The target was a DivIVA domain-containing protein from Nocardia cyriacigeorgica, possibly represented here by a single domain. Its binding site combined helical surface with adjoining loops, and offered both acidic and hydrophobic side chains. The binder was a 124-residue nanobody, numbered sequentially along its chain.

Target sequence: MLAPADVHRMRFTPAPLEQRGYHVEEVDAFLDLVAATLAHDGPGSLTVDDVRAVRFTVARLGVRGYQRDEVDAFLDLVVTALQQPVGLR

Starting nanobody sequence: QVQLQESGGGLVQAGGSLKLSCTASGLTSRIRQMGWFRQIARKKREFVASIITSDGSTNYLDSVKGRFIISRDDAKNTLYLQMNSLKPEDTAVYYCAAADFVTTSFREVLYAYWGQGTQVTVSS

The predicted pose of the binder on its target:
Amino acid sequence: MLAPADVHRMRFTPAPLEQRGYHVEEVDAFLDLVAATLAHDGPGSLTVDDVRAVRFTVARLGVRGYQRDEVDAFLDLVVTALQQPVGLR
Amino acid sequence: QVQLQESGGGLVQAGGSLKLSCTASGLTSRIRQMGWFRQIARKKREFVASIITSDGSTNYLDSVKGRFIISRDDAKNTLYLQMNSLKPEDTAVYYCAAADFVTTSFREVLYAYWGQGTQVTVSS
Repeated sequence: MLAPADVHRMRFTPAPLEQRGYHVEEVDAFLDLVAATLAHDGPGSLTVDDVRAVRFTVARLGVRGYQRDEVDAFLDLVVTALQQPVGLR
Repeated sequence: QVQLQESGGGLVQAGGSLKLSCTASGLTSRIRQMGWFRQIARKKREFVASIITSDGSTNYLDSVKGRFIISRDDAKNTLYLQMNSLKPEDTAVYYCAAADFVTTSFREVLYAYWGQGTQVTVSS
């Protein structure tokens, strides 16, 4: 069960220098919304469709980025968590 | 960290035109997408238009498509909404908004930064 604290503890591997990762600030900003959603905080609850709609900039070579496959896999966990009934989360 | 200030609202007759502006300041390099929302009295805020800062791609609410044009001046950090063929139904408070990432969703939750709003009133 994915909890708000799990989002805050998430550490993505930096992309290797020869690869392009997702722009770290964009991912971090979206994860704040994910954490707020899992905690049922505030008016801004994400839906499965919202998670599927986000597009992160692929950083240029030599710019800090998160490994894309790790971010993508984590978002799949978020979708799964959002599809579960509230009592099972 | 990002501040948005709208201007250009006012009273206009049906069929008329109005151009809204929104100046962004602060950590504007974080902005990946900007948009306009509007709040018609006693209703939820609704999406009007968006623009992606990196490539200029736009999206529009169906009811304004062809009448409203969103654009941005990168040098001035200013977002615009040209509103043509205005109808009384367009009467609302218009809000400038910005997001830290790109999204195809029209939902306001995805936009972290908001202006104070500017009133547009279209008389019949």

All structures, and all gains, losses and ties in binding described here, were computed rather than measured.

In the starting model, the binder's CDR3 made most of the contacts. Its F101 lay against target A29, F30, L33, V54 and F56, while its S105, R107 and L110 converged on target D50. From CDR1, R32 reached target H23 and E26. Each candidate was made by mutating the best design so far, and was compared with it.

## Candidate 1: positions 105 and 110

Binding was evaluated for S105→I/L110→I, which was predicted to hurt it severely. In the binder, S105 had hydrogen-bonded to target D50, and L110 had rested against the same residue. Isoleucine cannot donate that bond, and it branches closer to the backbone than leucine. Either difference might have mattered, but the complex could not be modelled reliably.

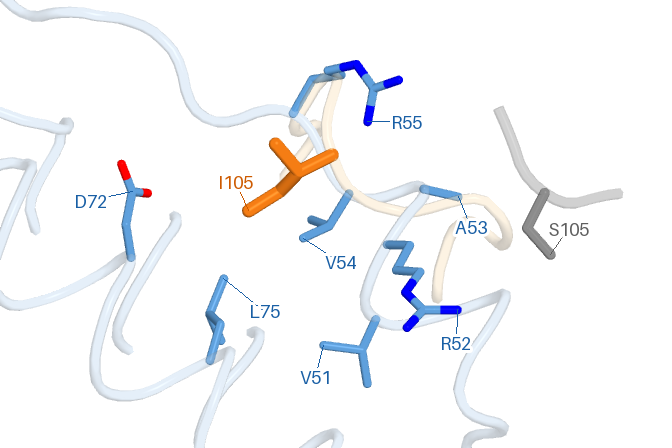
S105→I laid onto the earlier design's pose near target A53, V54 and R55, with the old side chain gray, the new one orange and target residues blue. Only one of the repeated predictions is pictured each time, with dashes for its possible hydrogen bonds; only those that persist from model to model count as bonds in the text.

## Candidate 2: positions 103, 107 and 110

The T103→I/R107→N/L110→V variant had a much lower predicted affinity, and no dependable binding pose. The binder's T103 had only grazed target A53 and V54, whereas R107 had formed a salt bridge with target D50 and a hydrogen bond to the S45 backbone. Short, neutral asparagine plausibly forfeited both, although valine also offered D50 less surface than leucine had.

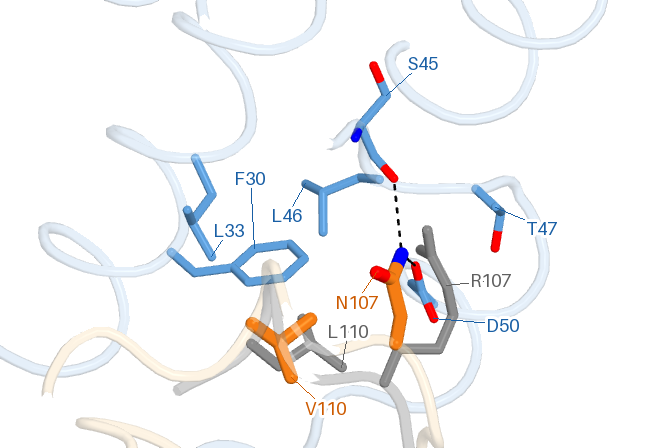
R107→N/L110→V, shown with target F30, L33, S45 and D50.

## Candidate 3: position 109

Compared with the best design so far, V109→Q produced looser predicted binding. The valine had sat against target G44, which exposes little but backbone. A longer, polar glutamine may have suited this close contact poorly, though its placement remained uncertain.

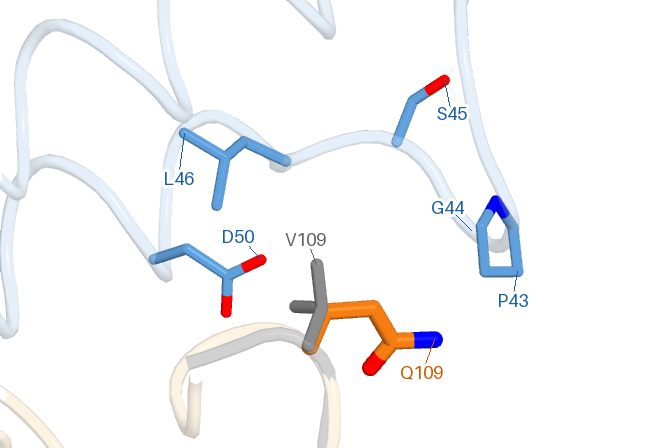
V109→Q beside target P43, G44 and S45.

## Candidate 4: position 100

Introducing D100→N strongly impaired predicted binding and left the pose unresolved. The aspartate had touched only target A29. Asparagine is nearly the same size but neutral, which suggested that the negative charge mattered, for a reason this contact did not reveal.

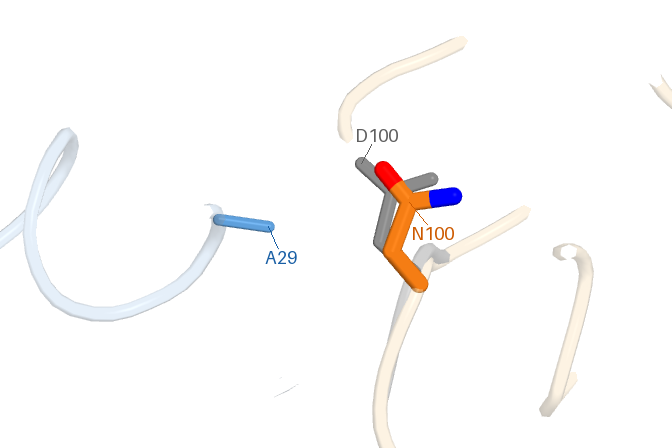
D100→N next to target A29.

## Candidate 5: position 101

When F101→Y was evaluated, it hurt computed binding. The phenylalanine had occupied the hydrophobic patch formed by target A29, F30, L33, V54 and F56. No trustworthy model emerged for tyrosine, whose added hydroxyl was probably hard to bury there without a polar partner.

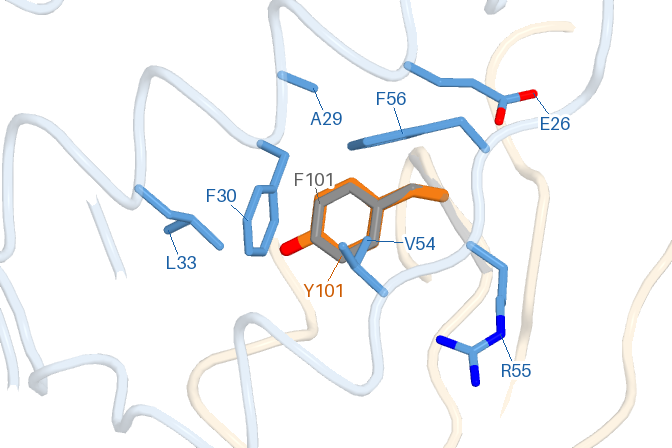
F101→Y among target A29, F30, L33, V54 and F56.

## Candidate 6: positions 33, 104 and 105

Q33→M/T104→G/S105→L was predicted to reduce affinity, and its docking was uncertain. The binder's Q33 had made no persistent target contact. Glycine could in principle keep the backbone hydrogen bond from position 104 to target A53, but may have loosened the loop, while leucine could not replace serine's bond to target D50. These effects could not be separated.

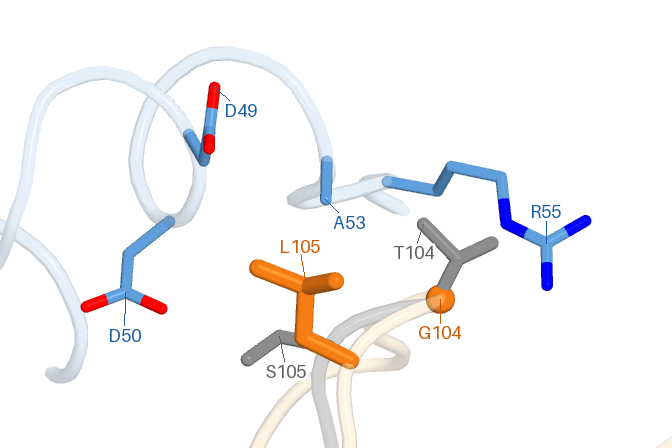
T104→G/S105→L with target D49, D50, A53 and R55.

## Candidate 7: positions 30, 102 and 109

R30→S/V102→T/V109→G gave looser modelled binding, without a well-defined complex. The binder's R30 had lacked a regular partner, but V102 had lain against target R55 and shared a backbone hydrogen bond with it. Threonine made that position more polar, and glycine removed the side chain facing target G44. Weaker nonpolar contact at either place was a possible cause.

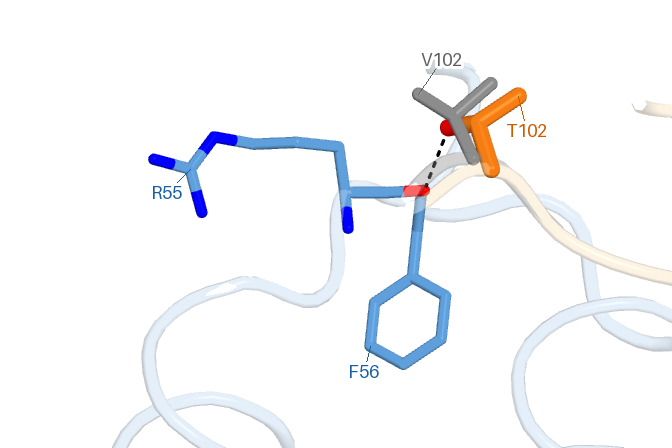
V102→T beside target R55 and F56.

## Candidate 8: positions 32 and 100

Swapped into the best design so far, R32→H/D100→K greatly impaired predicted binding, and no reliable pose was found. The arginine had hydrogen-bonded to target H23 and formed a salt bridge with E26, which a mostly neutral histidine was unlikely to retain. Lysine meanwhile reversed the charge beside target A29. The result for D100→N made this reversal suspect, without isolating it.

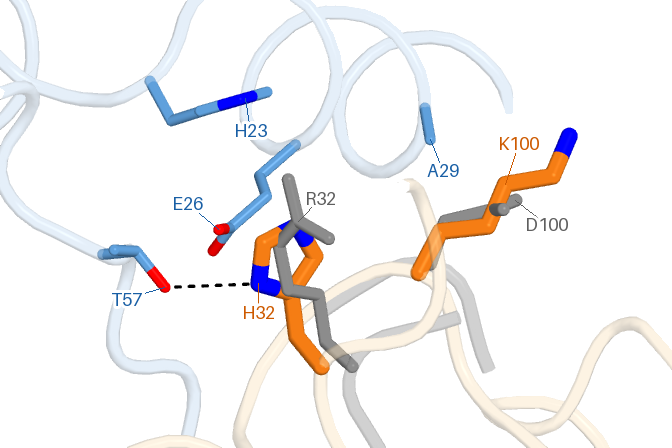
R32→H/D100→K with target H23, E26, A29 and T57.

## Candidate 9: positions 104, 105 and 109

Binding was evaluated for T104→S/S105→N/V109→P, which was predicted to help it. The binder's S104 kept the backbone hydrogen bond to target A53. Its N105 preserved the hydrogen bond to target D50 and also reached D49, while P109 took over the contact with target G44. The longer amide and a stiffer loop were both plausible contributors, but no single mutation could be credited. All three were carried forward.

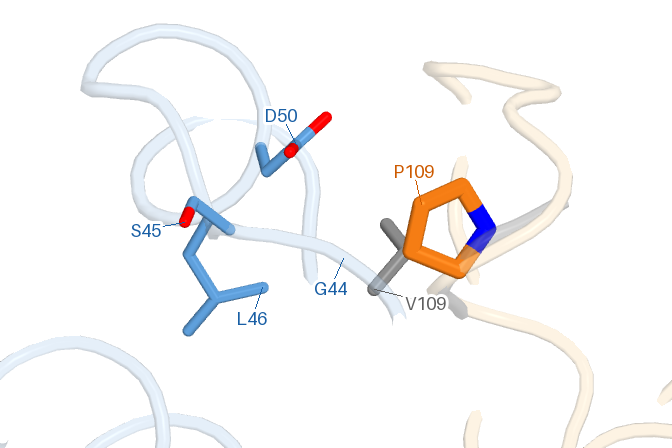
V109→P near target G44, S45, L46 and D50.

## Candidate 10: position 107

The R107→T variant showed a large fall in computed affinity and could not be placed with confidence. Threonine has neither the charge nor the reach with which arginine had engaged target D50. Made alone, this mutation indicated how much the design depended on that arginine.

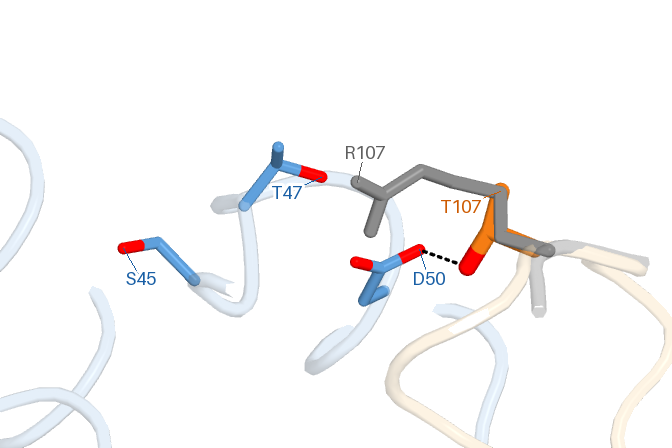
R107→T with target S45, T47 and D50.

## Candidate 11: position 110

Relative to the best design so far, L110→H produced far looser predicted binding and an uncertain pose. Leucine had leaned against target D50, in a region that also held the hydrophobic L33 and L46. A flat, polar ring was presumably a poor substitute there, even beside an acidic residue.

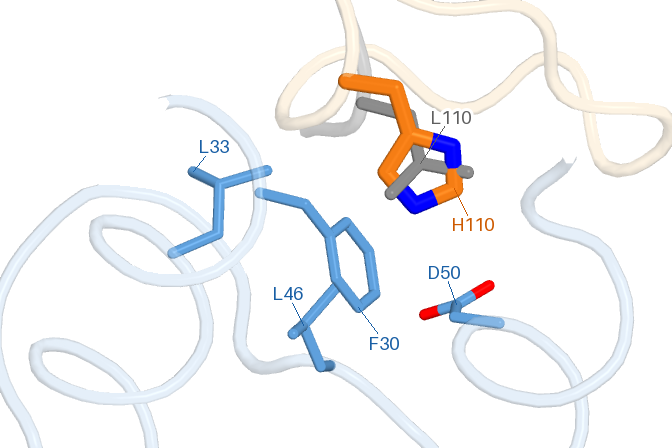
L110→H with target F30, L33, L46 and D50.

## Candidate 12: positions 32 and 100

Introducing R32→K/D100→W sharply impaired modelled binding, leaving no credible complex. Lysine kept the charge that had paired with target E26, though not arginine's hydrogen-bonding geometry. Tryptophan put a bulky, neutral ring beside target A29. Losing the acid at position 100 again coincided with a large penalty, although the lysine may have contributed.

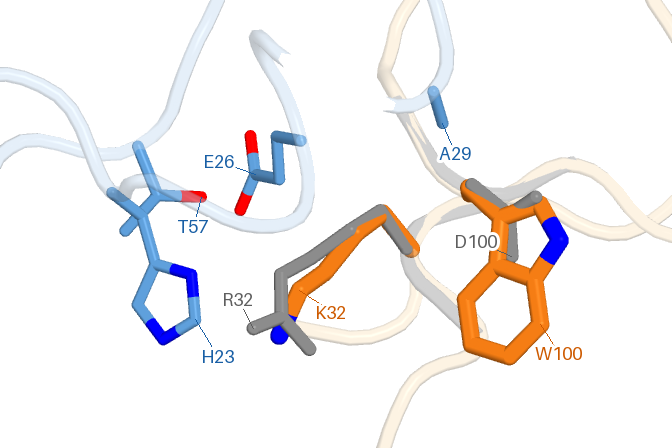
R32→K/D100→W with target H23, E26, A29 and T57.

## Candidate 13: position 102

Evaluated alone, V102→P helped predicted binding. Proline retained the side-chain contact and backbone hydrogen bond with target R55, presumably bonding through its carbonyl, and also touched target E26.

Elsewhere in the binder, R32 settled against target H23, S104 gained a hydrogen bond to the target A53 backbone, and F101 gained contact with target E26 while losing F56. The ring may have held CDR3 in a shape that suited the site. This candidate became the best design so far.

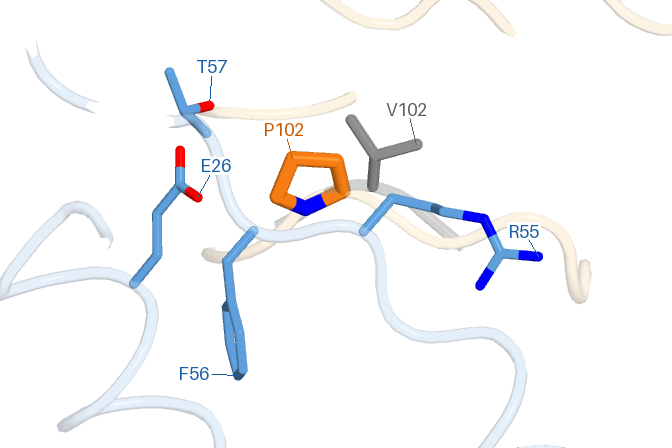
V102→P with target E26, R55, F56 and T57.

## Candidate 14: position 100

D100→E was an essentially affinity-neutral change in the calculations. Glutamate touched target A29 just as aspartate had. Its tolerance, unlike that of asparagine, supported the inference that charge mattered more than exact length. The mutation was not adopted at this step.

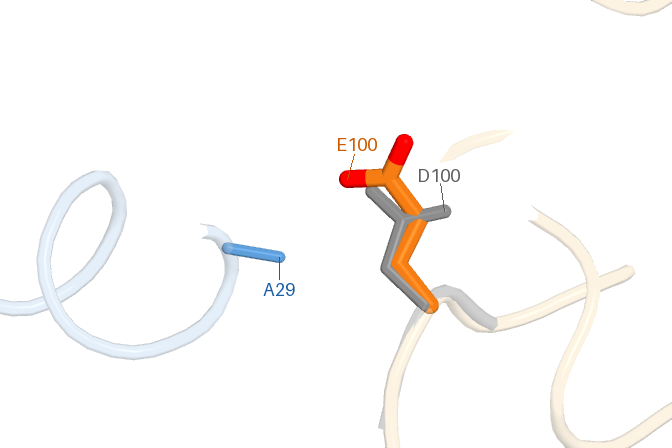
D100→E next to target A29.

## Candidate 15: position 107

Compared with the best design so far, R107→K produced much looser predicted binding. Yet lysine kept both the contact and the salt bridge with target D50, and the binder's N105 gained a hydrogen bond to the target D49 backbone. The contacts therefore did not explain the loss. Arginine's broad, planar guanidinium group may have provided a fit that charge alone could not.

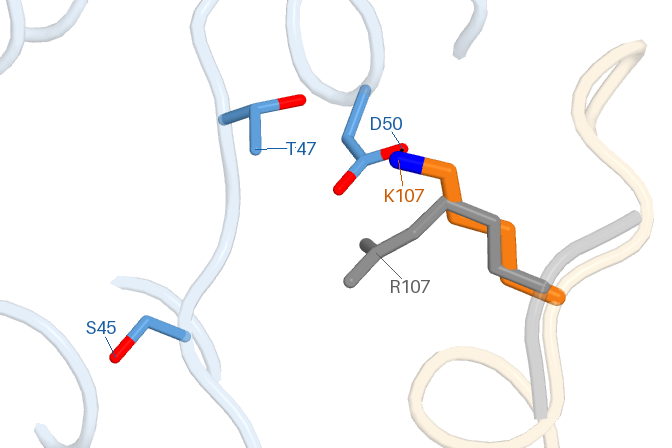
R107→K with target S45, T47 and D50.

## Candidate 16: position 110

Substituting L110→N severely impaired computed binding, and the pose became unreliable. Asparagine resembles leucine in outline but would present a polar amide to target D50 and its surroundings. Together with the histidine result, this suggested a need for nonpolar bulk.

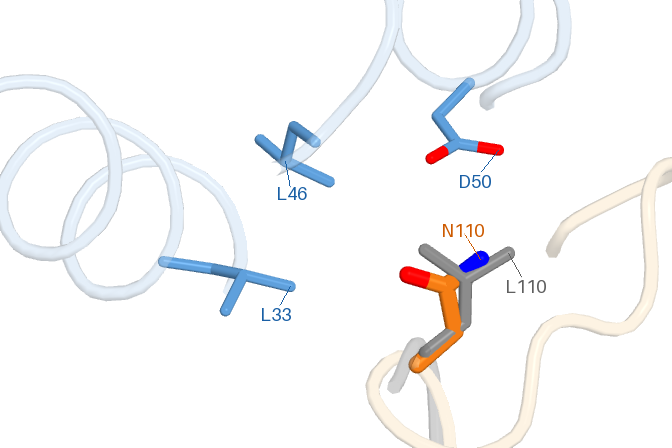
L110→N laid onto the earlier design's pose, with target L33, L46 and D50.

## Candidate 17: position 32

Binding was evaluated for R32→H, which neither clearly helped nor hurt it in the prediction. Histidine stayed against target H23 and E26, replacing the salt bridge to E26 with a hydrogen bond. The salt bridge thus appeared dispensable, which pointed toward D100→K as the problem in candidate 8, although the background had since changed. Arginine was retained.

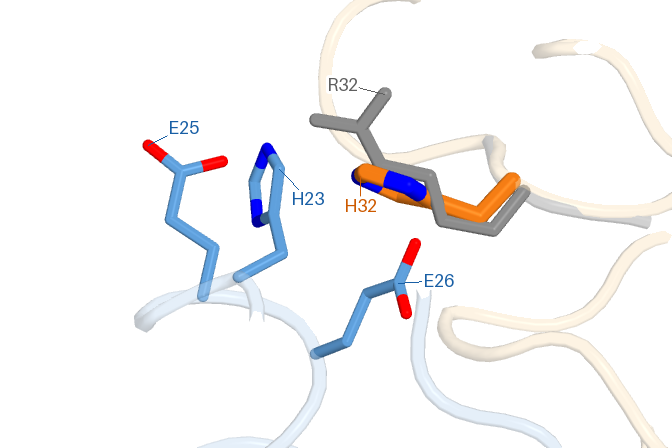
R32→H with target H23, E25 and E26.

## Candidate 18: positions 100 and 111

The D100→E/Y111→F variant had a higher predicted affinity. Glutamate again touched target A29, while neither aromatic residue at binder position 111 made lasting target contact. Because D100→E alone had been neutral in the same background, the gain appeared to require Y111→F, by itself or with the glutamate. The contacts offered no explanation, though an indirect effect on loop shape was possible. Both mutations were carried forward.

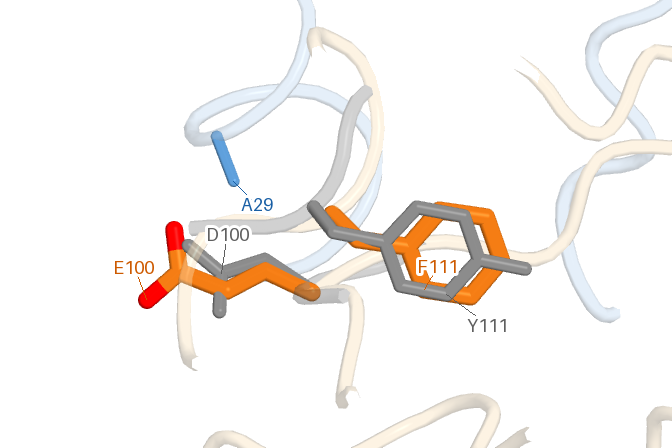
D100→E/Y111→F, shown with target A29.

## Candidate 19: positions 103 and 107

T103→Y/R107→S produced far looser predicted binding than the best design so far, with no settled pose. Tyrosine added bulk where threonine had only brushed target A53, V54 and R55. Serine removed the charge that paired with target D50, and the earlier single mutations at position 107 suggested that losing arginine could have sufficed.

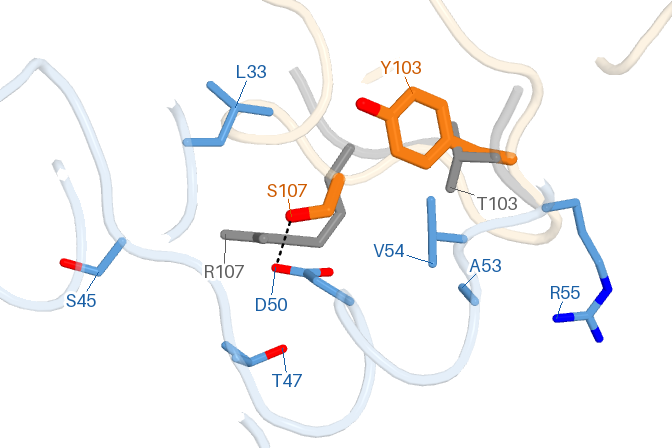
T103→Y/R107→S with target S45, D50, A53, V54 and R55.

## The resulting design and the target's preferences

Candidate 18 was the best design overall, carrying D100→E/V102→P/T104→S/S105→N/V109→P/Y111→F. It was predicted to bind far better than the starting nanobody, with a confidently modelled interface in which the binder's F101 again reached target F56.

Final nanobody sequence: QVQLQESGGGLVQAGGSLKLSCTASGLTSRIRQMGWFRQIARKKREFVASIITSDGSTNYLDSVKGRFIISRDDAKNTLYLQMNSLKPEDTAVYYCAAAEFPTSNFREPLFAYWGQGTQVTVSS

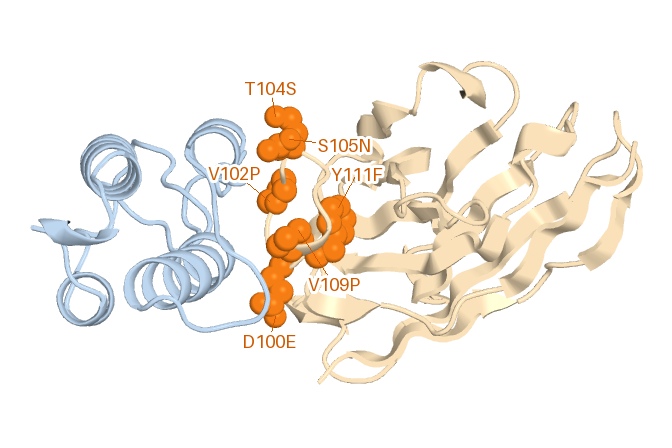
The whole final complex, with the target pale blue, the binder pale orange and the side chains that differ from the start as orange spheres.

The predictions favored a binder that placed F101 on the target's hydrophobic patch around F30, L33 and V54, and surrounded target D50 with R107, L110 and a small hydrogen-bond donor at position 105. They also favored an acidic residue at binder position 100, and proline at 102 against target R55. Binder position 32 accepted arginine or histidine opposite target H23 and E26. S104, N105 and P109 were supported only as a group, and F111 only alongside E100.

The changes to avoid, on the same computed evidence, were a hydroxyl on F101, loss of the negative charge at 100, glutamine at 109, polar residues at 110, and replacement of R107, even by lysine. Hydrophobic residues at 105 were also suspect, though never tested alone. Overall, the predictions favored keeping the main anchors intact while adjusting, and probably stiffening, the loop that presented them.